# Mutating a minibinder against a phage-related DNA binding protein

The target is a phage-related DNA binding protein from Lactobacillales.

Target sequence: MLVNLINEKKNKKITSKQIANLLNTREATISDKLNGKSRFSFDEAITIQKVFFPEYKLEYLFKHDE

Starting binder sequence: MNEEQRETKQTIVEQLEEIKELLKEGNGDDAKEKAEDLMDIVEDFARRQKLPKLERAIERAREKPSAREKFDALQEVGWVFLEEVQEQEQ

Structure prediction before any mutation:
């Protein structure tokens, strides 16, 4: 589960639909990746960080919690 | 993150973007060459910084035969780079 990304997404009121649209994919795919069922690629993580979270470090947002 | 680590991170990010665009254009030979150049840069960094996990990730990427497969393996190299750099920041 990507706890930091989930929290900062909530704080900025960014929706899973907005992320899905950015990555040209489904909301269910975003939900699975946020919950740790699958993983964002490095390229996808860069895109999310650059567009929605430019003030945060990539390694903070995508820290892998178990 | 120190200056060399930041410069290497930016190089990875920029060159992965270039490889991605070359693949989209159908320029697989150019994409493969660019992927190999990036591997050399990160491998040199990993050897100088004594980061064996990163060296192994590069080795796996080199073994991939196609430009697309090398690009996909380089995504994992990017993640391993960040993990190793974060550990050194302790």

All structures and outcomes here come from computed predictions, and no affinity has been measured.

1. What does I58V+W79S do to the starting binder? It ranks far worse, with no reliable bound pose. The binder's W79, on helix 4, lies against target R39, S41, F42, A45 and F62 and hydrogen-bonds to the backbone of target F40. Serine is too small to cover that surface. I58, on helix 3, has no steady target contact, so losing tryptophan is the likelier cause, though the mutations are not separated.

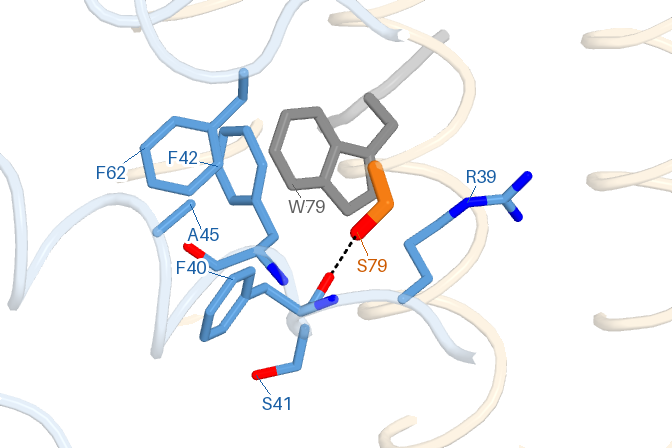
W79S is shown with target R39, F40, S41, F42, A45 and F62, with the old side chain gray, the new one orange and the target's residues blue. These views use one predicted model apiece and draw its polar contacts as dashes; only those that persist from model to model count as bonds in the text.

2. How does Q75N, on helix 4, compare with the start? The modelled interaction gets much stronger, making this the running best. Both amides hydrogen-bond to the backbone of target F42 and D43, but asparagine adds a further hydrogen bond to D43. Binder I12 also comes to rest on target F42. The shorter side chain probably places its amide better and lets the surfaces settle together.

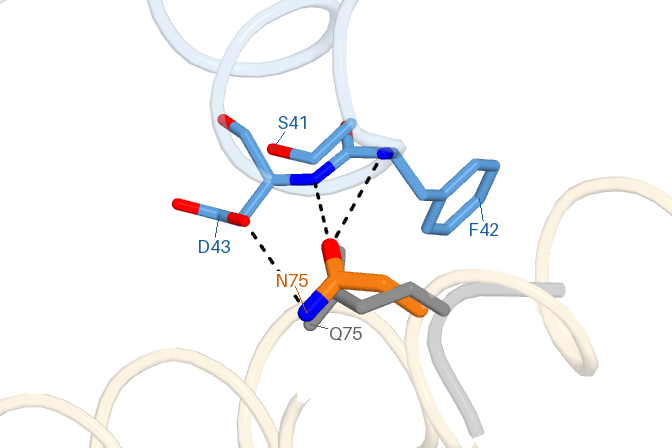
Q75N is shown with target S41, F42 and D43.

3. How does E17R+W79Y fare? It ranks far worse than the running best. On helix 1, R17 gains a hydrogen bond to target T47, where glutamate had no steady contact. Y79 keeps the backbone bond to target F40 but no longer reaches A45 or F62. Tryptophan's larger ring system may be needed there, although arginine could share the blame.

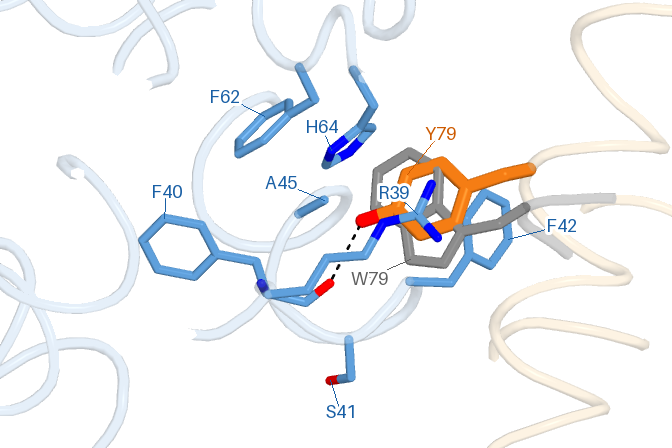
W79Y is shown with target R39, F40, S41, F42, A45, F62 and H64.

4. What follows from E43D on the binder's helix 2? The ranking is about the same, and the mutation is not kept. Neither side chain touches the target steadily and both are negative, so the interface presumably feels little difference.

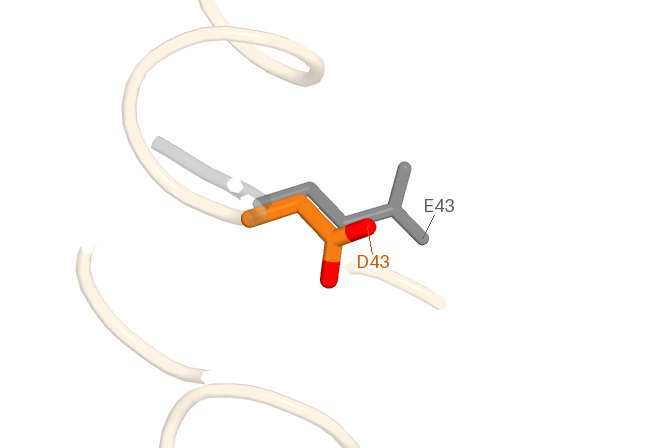
The binder's E43D is shown, with no target residue near enough to draw.

5. What is the effect of K20E+E76T? The design ranks far worse, and its placement on the target becomes uncertain. Two salt bridges are removed: K20 on helix 1 to target D43, and E76 on helix 4 to target R39. Glutamate at 20 would also face a like charge, a plausible extra penalty.

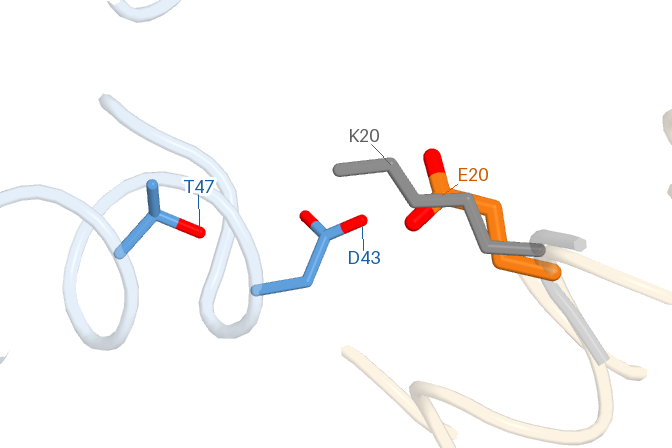
K20E is shown with target D43 and T47.

6. What about E76D alone? The modelled interaction is essentially unchanged, and the running best stays. The shorter aspartate loses the salt bridge to target R39 and makes no other steady contact. That bridge therefore seems dispensable, at least while the negative charge remains, which points toward K20E as the larger problem in trial 5.

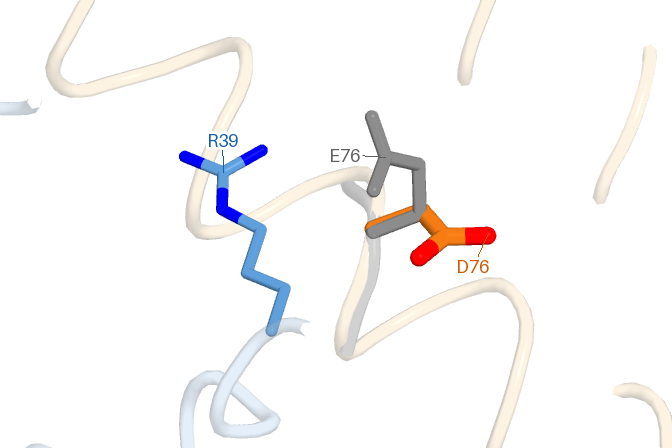
E76D is shown with target R39.

7. Where does E76M+L82E land? It ranks worse. M76 only grazes target R39. On helix 4, L82 rests against target F42, L58 and E59, whereas glutamate keeps only the L58 packing and brings its charge close to E59. Lost hydrophobic contact and repulsion are likely costs, though methionine may contribute.

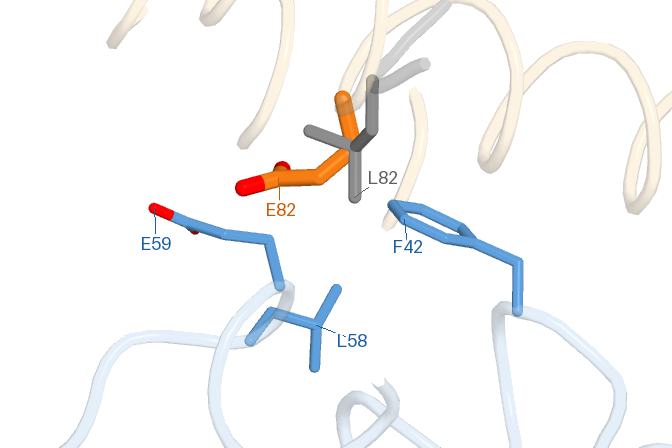
L82E is shown with target F42, L58 and E59.

8. How does the binder respond to V13F+L82W? Its modelled interaction gets much weaker. On helix 1, F13 keeps valine's contact with target I46 and extends to K50. W82 still meets target L58 and E59, but both it and binder N75 lose their packing against target F42. The two bulky rings may prop the binder away from that residue.

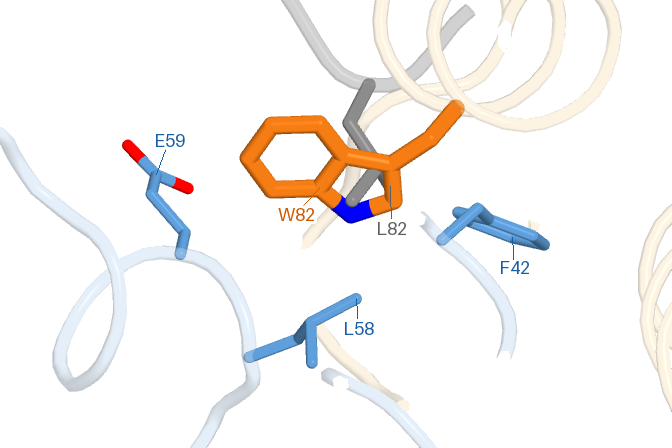
L82W is shown with target F42, L58 and E59.

9. What happens with K20A? The design ranks worse. Alanine gives up the salt bridge to target D43 and offers no steady contact in return. This single mutation supports a useful role for lysine, and the milder loss than in trial 5 fits the idea that a reversed charge costs more than a missing one.

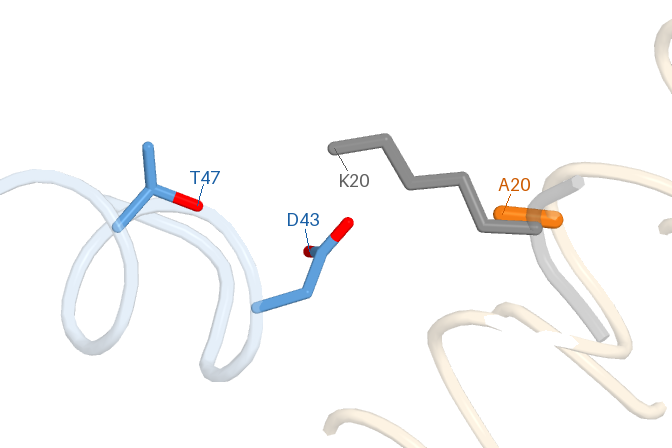
K20A is shown with target D43 and T47.

10. What comes of L16T+V42T? It ranks better, and both mutations enter the running best. On helix 1, L16 lies against target F42, while threonine meets target D43 and I46 instead. Binder V13 gains contact with target F42 and binder E17 with I46, although L82 leaves target E59. A smaller residue at 16 may let the helix reseat. The binder's position 42, on helix 2, has no steady target contact either way, but an indirect effect remains possible.

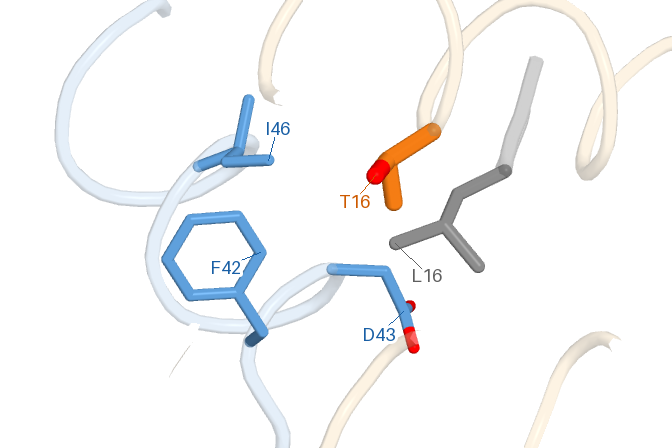
L16T is shown with target F42, D43 and I46.

11. What does F71N, on helix 4, do? The modelled interaction gets weaker. Phenylalanine presses against target D43, which asparagine scarcely reaches. Even beside a charged residue, a broad nonpolar ring can apparently serve better than a small polar group.

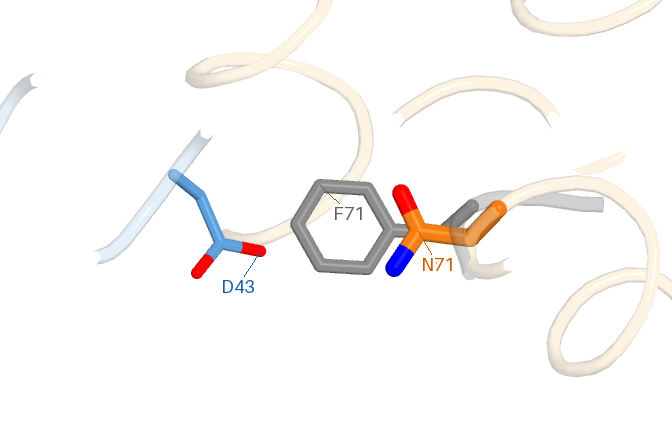
F71N is shown with target D43.

12. How does K9L+E69G compare? This pair ranks better and is carried forward as the running best. On helix 1, position 9 trades its salt bridge with target E59 for light contact with F42 and E59. Binder R6 takes over the bridge and also lies against target K57, despite their like charges. Position 69, on helix 4, has no steady target contact before or after. The handover to R6 may explain the gain, but neither mutation is tested alone.

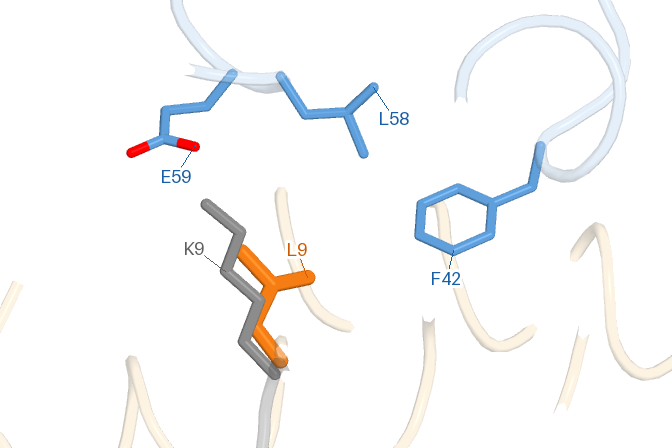
K9L is shown with target F42, L58 and E59.

13. What is the result of L9G? The design ranks far worse. Glycine loses leucine's faint contacts, binder R6 loses its bridge to target E59, and binder T16 leaves target I46. New contacts from binder L82 to target L58 and from binder Q86 to target E59 do not compensate. Leucine may help position helix 1, and flexible glycine may also destabilize it.

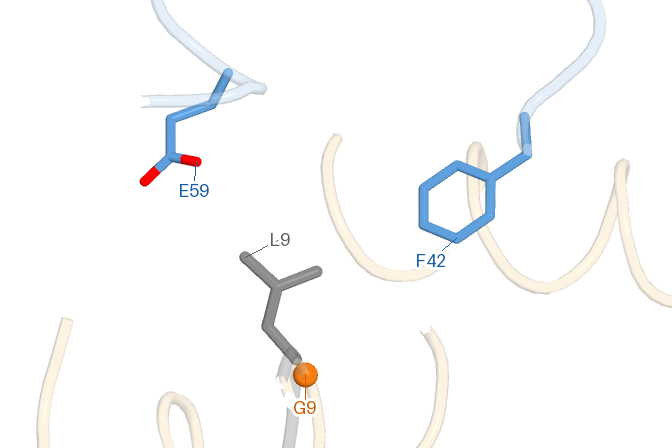
L9G is shown with target F42 and E59.

14. How does V13I+N75H turn out? The modelled interaction gets much weaker. I13 touches target F42 and I46 just as valine does. H75 still meets target F42 but loses all of asparagine's hydrogen bonds, and binder T16 comes away from target D43 and I46. Histidine's poor fit is the likelier cause, though isoleucine's extra bulk could matter.

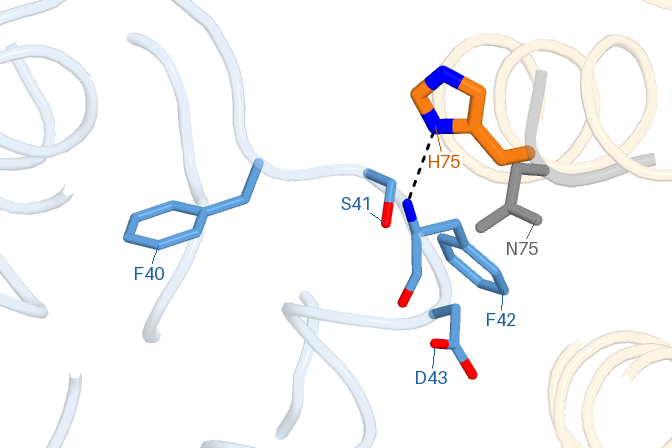
N75H is shown with target F40, S41, F42 and D43.

15. What does E17K+G78L bring? It ranks far worse. In the running best, binder E17 lies against target I46 and K50 and forms a salt bridge with K50. Lysine pairs with target D43 instead. On helix 4, L78 presses on target F42, which glycine only brushes, while binder I12 loses that contact. Either the charge reversal or crowding at 78 could be responsible.

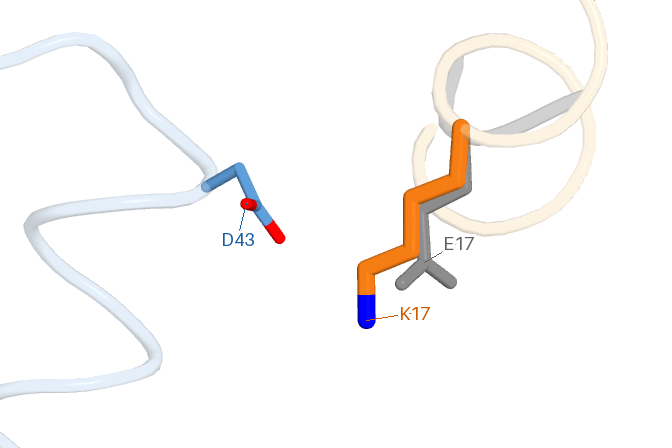
E17K is shown with target D43, with the old binder laid onto the new pose.

16. What happens under W79I? The modelled interaction becomes much weaker. Isoleucine keeps contact with target R39, S41 and F42 but loses A45, F62 and the backbone bond to F40. Binder T16 and E17 lose packing too. With only one mutation involved, the result suggests that hydrophobicity alone cannot replace tryptophan's reach and hydrogen-bonding ring.

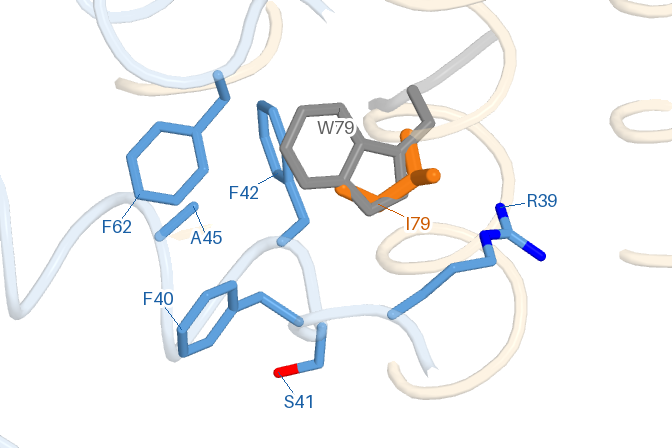
W79I is shown with target R39, F40, S41, F42, A45 and F62.

17. How does G78S+L82F fare? It ranks worse. S78 rests on target F42, and F82 extends leucine's contact with F42 to L58, E59 and F62, while binder V13 loses target F42. The broader contacts do not explain the decline, though added bulk may disturb the fit.

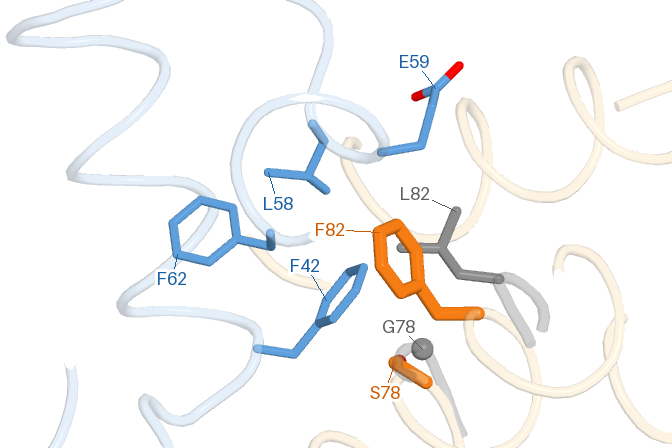
L82F and G78S are shown with target F42, L58, E59 and F62.

The overall best is the design from trial 12, carrying K9L+L16T+V42T+E69G+Q75N. It ranks far better than the start, and its interface is predicted with confidence.

Final binder sequence: MNEEQRETLQTIVEQTEEIKELLKEGNGDDAKEKAEDLMDITEDFARRQKLPKLERAIERAREKPSARGKFDALNEVGWVFLEEVQEQEQ

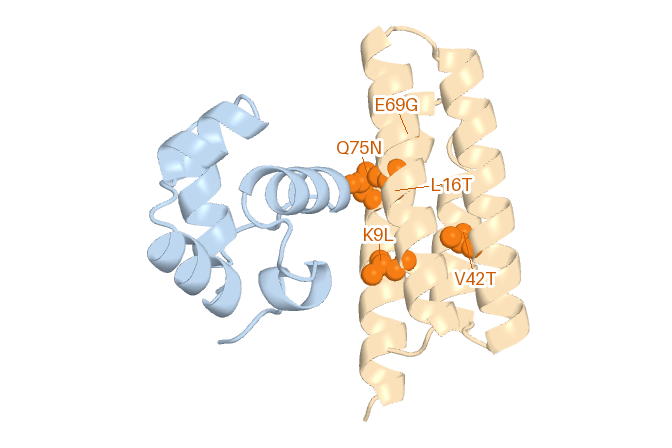
The whole final complex is shown with the target pale blue, the binder pale orange and the side chains that differ from the start as orange spheres.

The predictions favor a binder whose helices 1 and 4 close around target F42, D43 and I46. The clearest preferences are tryptophan at binder position 79, spanning the surface from target R39 to F62, and asparagine at 75, hydrogen-bonding to target F42 and D43. Binder F71 and K20 support D43 with an aromatic ring and a positive charge, and leucine at 9 is strongly preferred to glycine.

With less certainty, because the evidence comes from paired mutations or contacts alone, the predictions favor modest hydrophobic side chains at binder positions 12, 13 and 82, threonine at 16 and glycine at 78. They also favor binder E17 opposite target K50 and binder R6 opposite target E59, while the bridge from binder E76 appears optional. The changes to avoid are shrinking W79, reversing charges at 17 or 20, placing an acid at 82, and adding bulk around target F42.